The target is a YCII-related domain-containing protein from leotiomyceta.

Target sequence: MSLTRSTRQAYLQLARTLKYPSNLSKGRNVSAVDTPVKHEWIVILPDSEGALERRNKARPDHLKALIPRVAAGFWTFGGAVLEETEAPGEYLKVKGSVMLALAESKEQVLQALREDIFHTAGVWDWDKVQVLPFKTGIRKPL

Starting nanobody, numbered sequentially along the chain: QVQLQESGGGLVQAGGSLRLSCAASGNPVSRNSMGWYRQAPGKEREFVAAIFWDGVIVYADSVKGRFTISRDNAKNTVYLQMNSLKPEDTAVYYCASDLQAYWGQGTQVTVSS

Folding the sequences together gives this model.
């Protein structure tokens, strides 16, 4: 059993003992619940031309809607891409977003993005979105 | 390293007010998203309020209009002014940085009816 499989199995056993298997589940109490495998995704979201004002207007609603997805473990990292490094006392000139997701499929990630006000308000340039399989190698707290 | 220390909790009667403080070290509150969460006994930790690095503020619906989050960049401190407190607000309140990346130890708020 690989180290990755063992670690994930331990986590899944702890988190999934209450989950219901999808088929043949009637009358079956299965402690080893068939939990869908989740993968890491890097999500790169350039803003549309001229989007900064729209981003600033939509950002409170965007952030409010992110909070439950962060709590659920769907978004595991997120940040704003800047035109230039920040300087003390200056407003940040944001040009996009980068996030990491933990999700079963690319389509689940894309659906979450379509539901986001940054998509529906035309902040993110949908033609340039990238959702790529990813494997975290280093993760340290700041 | 980021360290967060909450203070200002206590016992208060319903309808009263408290101000919580979160002193941060290691990272400027002006450059990080800061927030308050709470956990009542037997319940999951829930979001209360956040102030993001650009000054955007978000509140949980249950506290909007009663609680105010603010920050003092010179003191590297975030505040939660809690007015019109209800017994349902009884919980341990936690300061958090970067949407739950770093947590303080918590401060108890108890609202008696």
């Amino acid at each position: 059993m690989s180290l990755t499989r063992s670690t994930r199995q331990a986590y899944l056993q702890l988190a999934r003992t209450l989950k219901y298997p999808s088929n043949l589940s009637k009358g079956r109490n299965v402690s080893a619940v068939d939990t869908p495998v989740k993968h890491e995704w890097i999500v790169i979201l350039p803003d549309s031309e001229g989007a900064l004002e729209r981003r600033n207007k939509a950002r409170p609603d965007h952030l409010k809607a992110l909070i439950p997805r962060v709590a659920a473990g769907f978004w595991t990292f997120g940040g704003a891409v800047l035109e230039e490094t920040e300087a003390p006392g200056e407003y940040l000139k944001v040009k996009g977003s980068v996030m990491l997701a933990l999700a079963e499929s690319k389509e689940q990630v894309l659906q979450a993005l379509r539901e986001d006000i940054f998509h529906t308000a035309g902040v993110w340039d949908w033609d340039k979105v990238q959702v790529l399989p990813f494997k975290t190698g280093i993760r340290k707290p700041l | 390293q980021v360290q967060l220390q909450e203070s200002g909790g206590g016992l208060v009667q319903a309808g009263g007010s408290l101000r919580l403080s979160c002193a941060a070290s290691g990272n400027p509150v002006s450059r990080n998203s800061m927030g308050w969460y709470r956990q009542a006994p037997g319940k999951e930790r829930e979001f209360v309020a956040a102030i993001f690095w650009d000054g955007v503020i978000v509140y949980a619906d249950s506290v909007k209009g009663r609680f105010t989050i603010s920050r003092d960049n010179a003191k590297n401190t975030v505040y939660l002014q809690m007015n019109s407190l209800k017994p349902e607000d009884t919980a341990v309140y936690y300061c958090a940085s970067d949407l739950q990346a770093y947590w303080g130890q918590g401060t108890q708020v108890t609202v008696s009816s």

All structures and effects on binding here are computed estimates, and none has been tested experimentally.

Q: Asn27, in the binder's CDR1, makes no steady contact with the target. With valine in place of Asn27, should we expect the binder to improve?

A: No, expect no meaningful change. The pose shifts, but valine finds no steady partner either, which probably explains the tie. The starting design remains the current lead.

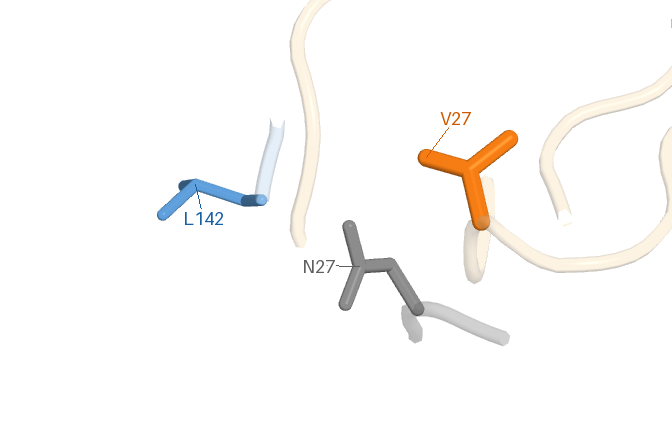
Valine in place of Asn27, with target Leu142; close-ups show the old side chain gray, the new one orange and target residues blue. Throughout, dashed lines are the polar contacts of just the one model drawn; the description keeps to bonds found in a majority of the models.

Q: Asp54, in the binder's CDR2, forms a salt bridge with target Arg59. Should asparagine in place of Asp54 go into affinity maturation?

A: No; it is predicted to undermine binding severely, and no reliable pose emerges. Asparagine has aspartate's shape without its charge, so losing the salt bridge is the likely cause.

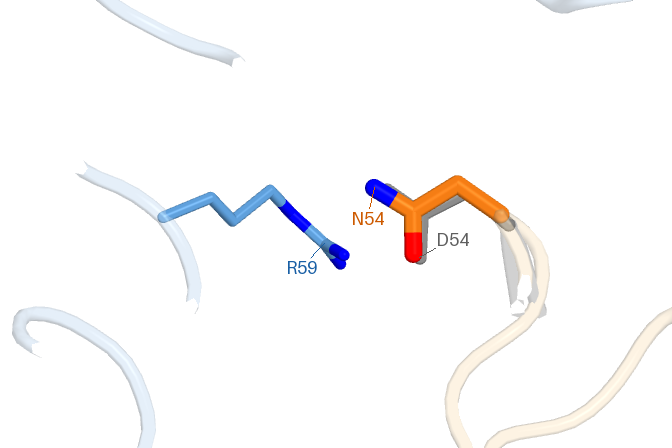
Asparagine in place of Asp54, overlaid on the earlier pose, with target Arg59.

Q: The binder's Val56, also in CDR2, rests against target Pro60 and Leu63. Does threonine in place of Val56 improve, impair or maintain predicted binding?

A: It likely maintains it. Threonine keeps both contacts in a shifted pose, probably because it is branched like valine and similar in size. The current lead stays.

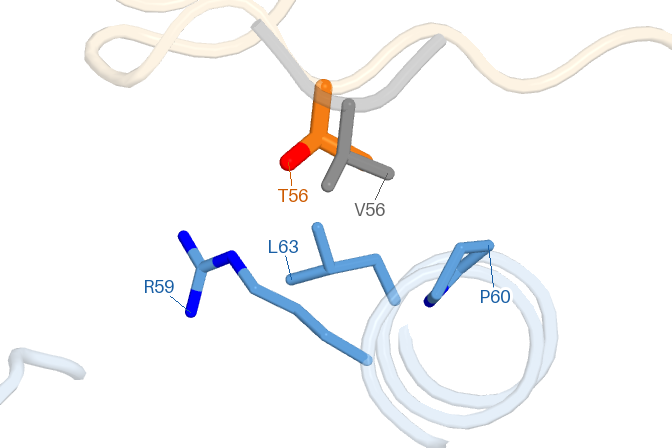
Threonine in place of Val56, with target Arg59, Pro60 and Leu63.

Q: Arg31, in the binder's CDR1, forms a salt bridge with target Glu86. Is the design with tyrosine in place of Arg31 a stronger or weaker binder than the current lead?

A: Stronger, by prediction, and it becomes the current lead. The pose shifts and tyrosine makes no steady target contact. The salt bridge appears dispensable, but the contacts do not explain the gain.

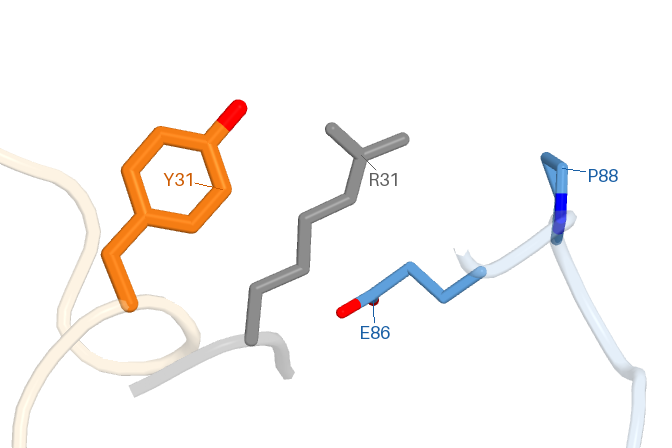
Tyrosine in place of Arg31, with target Glu86 and Pro88.

Q: With Tyr31 present, the binder's Asp54 still pairs with target Arg59. Does binding survive asparagine in place of Asp54 intact?

A: No, predicted binding weakens sharply, and the binder has no dependable placement. Unlike the salt bridge to Glu86, this one seems necessary.

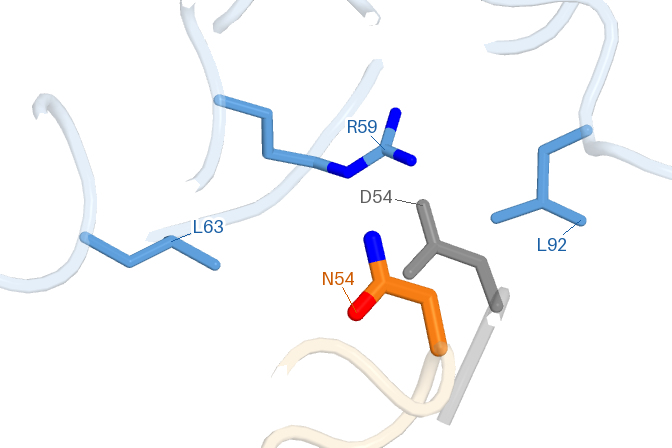
Asparagine in place of Asp54, with target Arg59, Leu63 and Leu92.

Q: Phe52, in the binder's CDR2, lies against Leu63 on a target helix. Is the design with isoleucine in place of Phe52 worth pursuing?

A: No, it is expected to bind far worse, and its pose is uncertain. Isoleucine is also hydrophobic, but its smaller, branched side chain probably cannot cover the leucine as a flat ring does.

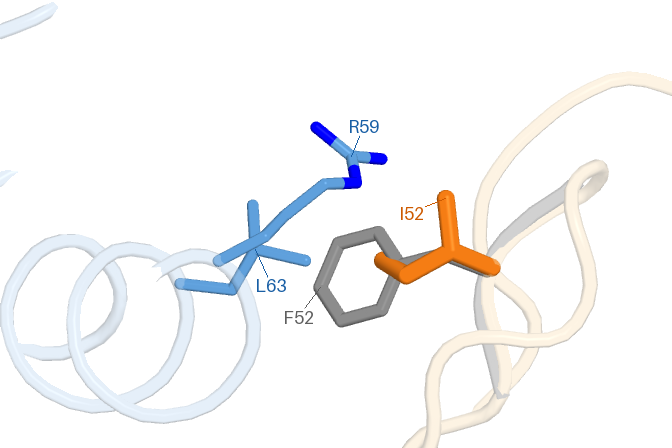
Isoleucine in place of Phe52, overlaid on the earlier pose, with target Arg59 and Leu63.

Q: In the current lead, Trp53 of CDR2 touches Leu92 in a target loop. With leucine in place of Trp53, should we expect the binder to improve?

A: No, expect a steep decline, with no convincing pose. Leucine may be too small to replace the broad surface of tryptophan's rings.

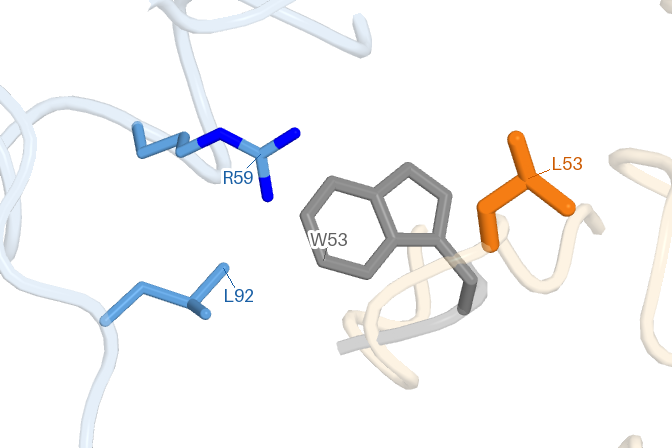
Leucine in place of Trp53, with target Arg59 and Leu92.

Q: Gln100, in the binder's CDR3, contacts target Ala71. Should glutamate in place of Gln100 go into affinity maturation?

A: Yes; it is predicted to boost binding greatly, and this design, which retains Tyr31, becomes the current lead. In a shifted pose, Glu100 touches target Val70 as well as Ala71, and the binder's Leu99 now meets target Ile67. The added hydrophobic packing probably helps. The negative charge may also suit the target's Arg5, though no salt bridge appears.

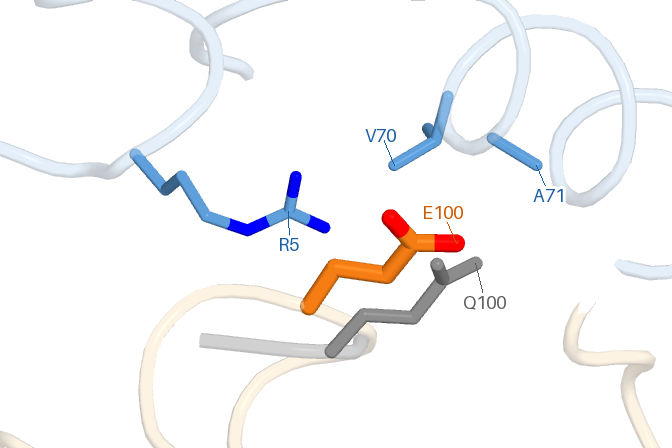
Glutamate in place of Gln100, with target Arg5, Val70 and Ala71.

Q: The binder's Asp54 now lies against target Arg59 as well as pairing with its charge. Does serine in place of Asp54 improve, impair or maintain predicted binding?

A: It likely impairs it badly, leaving no trustworthy pose. Serine is short and neutral, and its hydroxyl seems a poor substitute for a carboxylate.

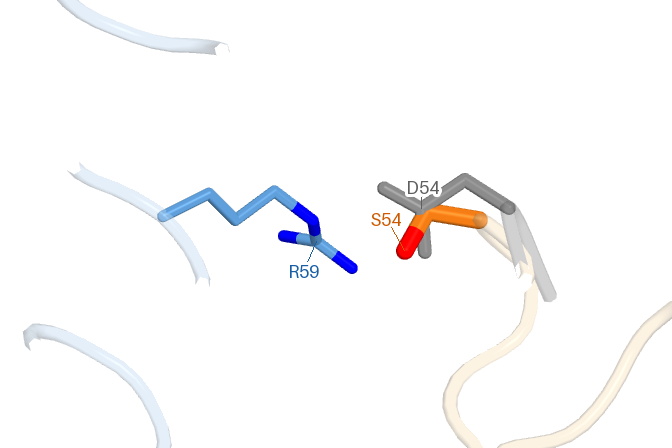
Serine in place of Asp54, overlaid on the earlier pose, with target Arg59.

Q: The current lead carries Tyr31 and Glu100, with Asp54 bridging to target Arg59. Does asparagine in place of Asp54 make it a stronger or weaker binder?

A: Much weaker, by prediction, again without a reliable pose. Even the gain in CDR3 apparently cannot offset the missing charge.

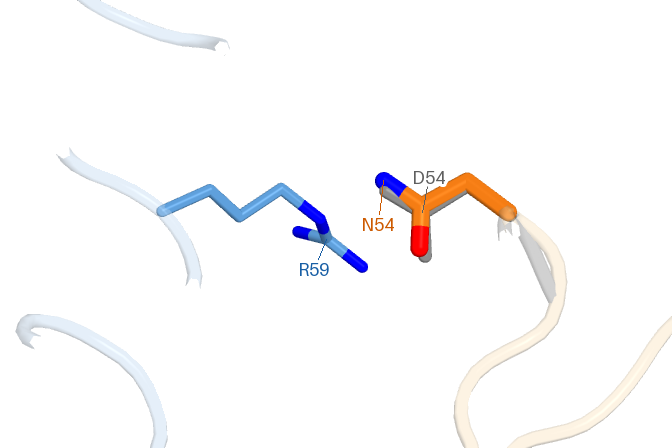
Asparagine in place of Asp54, overlaid on the preceding lead's pose, with target Arg59.

Q: The binder's Phe52 still rests on target Leu63. Does binding survive threonine in place of Phe52 intact?

A: No, modelled binding weakens greatly. Threonine only grazes target Arg59 and Leu63, and as the pose shifts, the binder's Val56 loses Leu63 and its Leu99 loses Ile67. The ring probably helps seat both loops against the target.

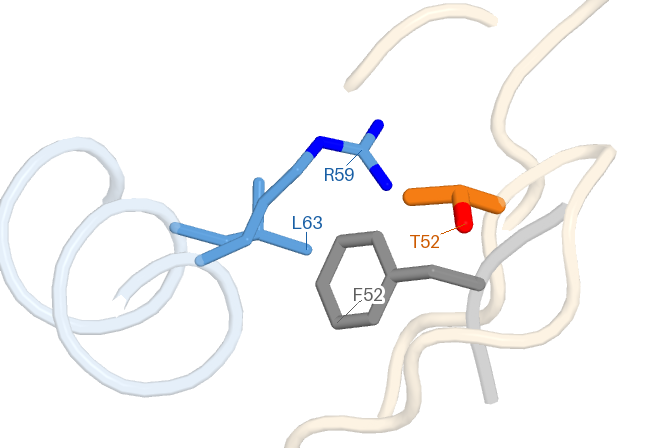
Threonine in place of Phe52, with target Arg59 and Leu63.

Q: At that same contact with target Leu63, is the design with tyrosine in place of Phe52 worth pursuing?

A: No, it is predicted to bind worse, though the drop is smaller than with isoleucine or threonine. Tyrosine keeps the Leu63 contact, the pose shifts, and the binder's Tyr102 picks up target Pro141. Keeping a ring seems to limit the damage, while the added hydroxyl may fit poorly in this hydrophobic spot.

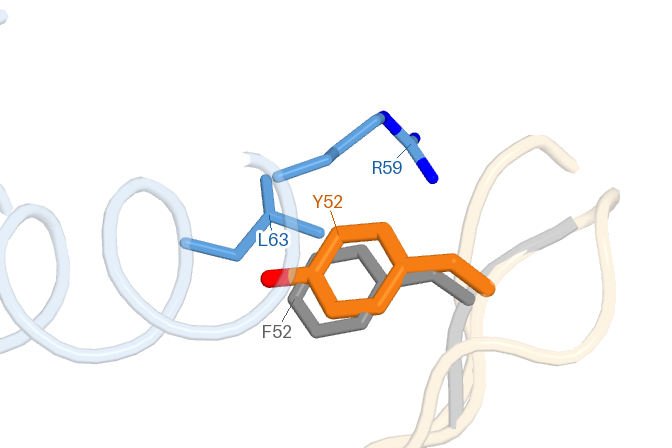
Tyrosine in place of Phe52, with target Arg59 and Leu63.

Q: The binder's Val56 sits against target Pro60 and Leu63. With isoleucine in place of Val56, should we expect the binder to improve?

A: No, expect about the same binding. Isoleucine keeps both contacts and also reaches target Arg59. There seems to be room for one more carbon but little to gain from it, and the current lead keeps valine.

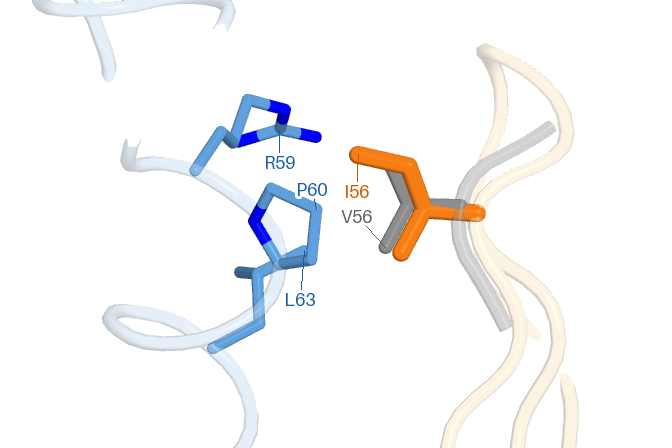
Isoleucine in place of Val56, with target Arg59, Pro60 and Leu63.

Q: The binder's Asp54 both touches target Arg59 and forms a salt bridge with it. Should leucine in place of Asp54 go into affinity maturation?

A: No; predicted binding falls steeply, and no credible pose is found. Leucine offers a similar outline but no charge. Together with asparagine and serine, it suggests that Arg59 needs an acidic partner.

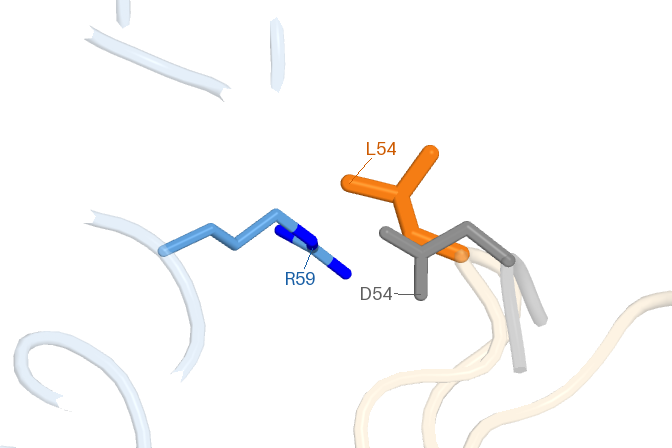
Leucine in place of Asp54, overlaid on the earlier pose, with target Arg59.

Q: The binder's Glu100 lies against target Val70 and Ala71. Does methionine in place of Glu100 improve, impair or maintain predicted binding?

A: It likely impairs it heavily. Methionine keeps both contacts, but the pose shifts, and the binder's Leu99 loses target Ile67 while its Tyr102 gains Pro141. Both neutral residues, glutamine and methionine, fare far worse than glutamate, so the charge may favor the pose that brings Leu99 onto Ile67.

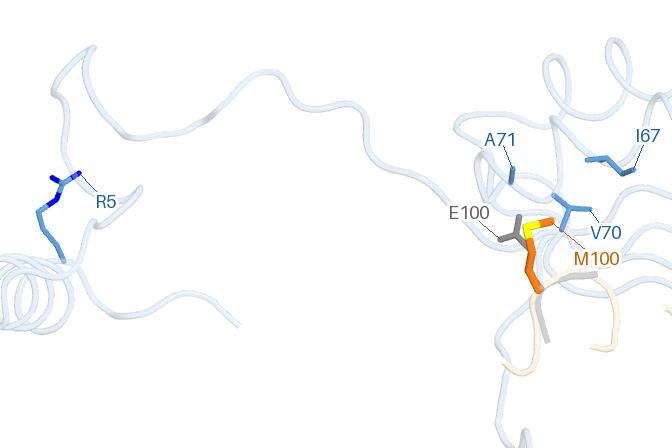
Methionine in place of Glu100, with target Arg5, Ile67, Val70 and Ala71.

Q: The binder's Val56 contacts target Pro60 and Leu63. Is the design with phenylalanine in place of Val56 a stronger or weaker binder than the current lead?

A: Far weaker, by prediction, with no well-defined pose. Valine, threonine and isoleucine all fit here, so the ring is probably too bulky.

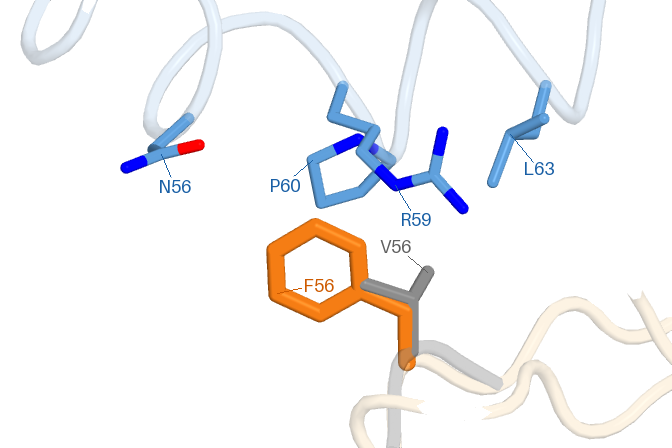
Phenylalanine in place of Val56, overlaid on the earlier pose, with target Asn56, Arg59, Pro60 and Leu63.

The best design overall carries two mutations, tyrosine in place of Arg31 and glutamate in place of Gln100. Its interface is modelled with confidence, and it is predicted to bind far better than the starting nanobody.

Final sequence: QVQLQESGGGLVQAGGSLRLSCAASGNPVSYNSMGWYRQAPGKEREFVAAIFWDGVIVYADSVKGRFTISRDNAKNTVYLQMNSLKPEDTAVYYCASDLEAYWGQGTQVTVSS

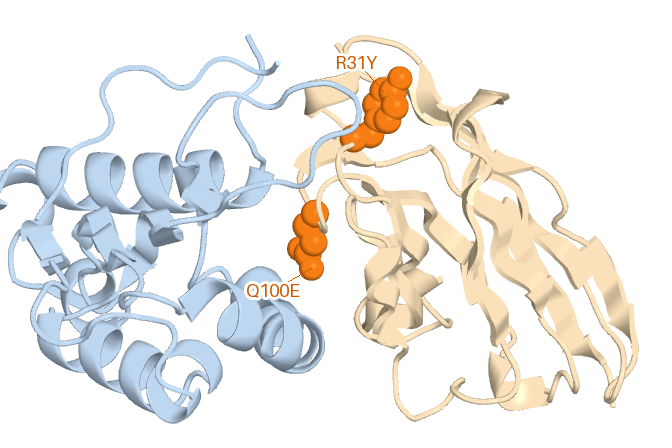
The whole final complex, with the target pale blue, the binder pale orange and the changed side chains as orange spheres.

The predictions favor a binder that covers the target's helical surface from Arg59 to Ala71. In CDR2, that means aspartate at 54 to pair with Arg59, phenylalanine at 52 against Leu63, tryptophan at 53 against Arg59 and Leu92, and a compact, branched residue at 56 against Pro60 and Leu63. In CDR3, they favor glutamate at 100 beside Val70 and Ala71, with Leu99 against Ile67 and Val70. Tyrosine is preferred to arginine at 31, for unclear reasons.

Other modelled contacts are not probed by mutation. The binder's Phe47 and Val58 touch target Ile67, its Val58 and Asp61 meet Lys64 through packing and a salt bridge respectively, and its Val29 touches Leu142, whose backbone hydrogen-bonds with Tyr102. The binder's Arg45 sits near the like charge of target Arg5, a possible liability.

The predictions argue against neutral residues at 54 or 100, losing the ring at 52 or 53, adding a hydroxyl at 52, and placing a bulky ring at 56.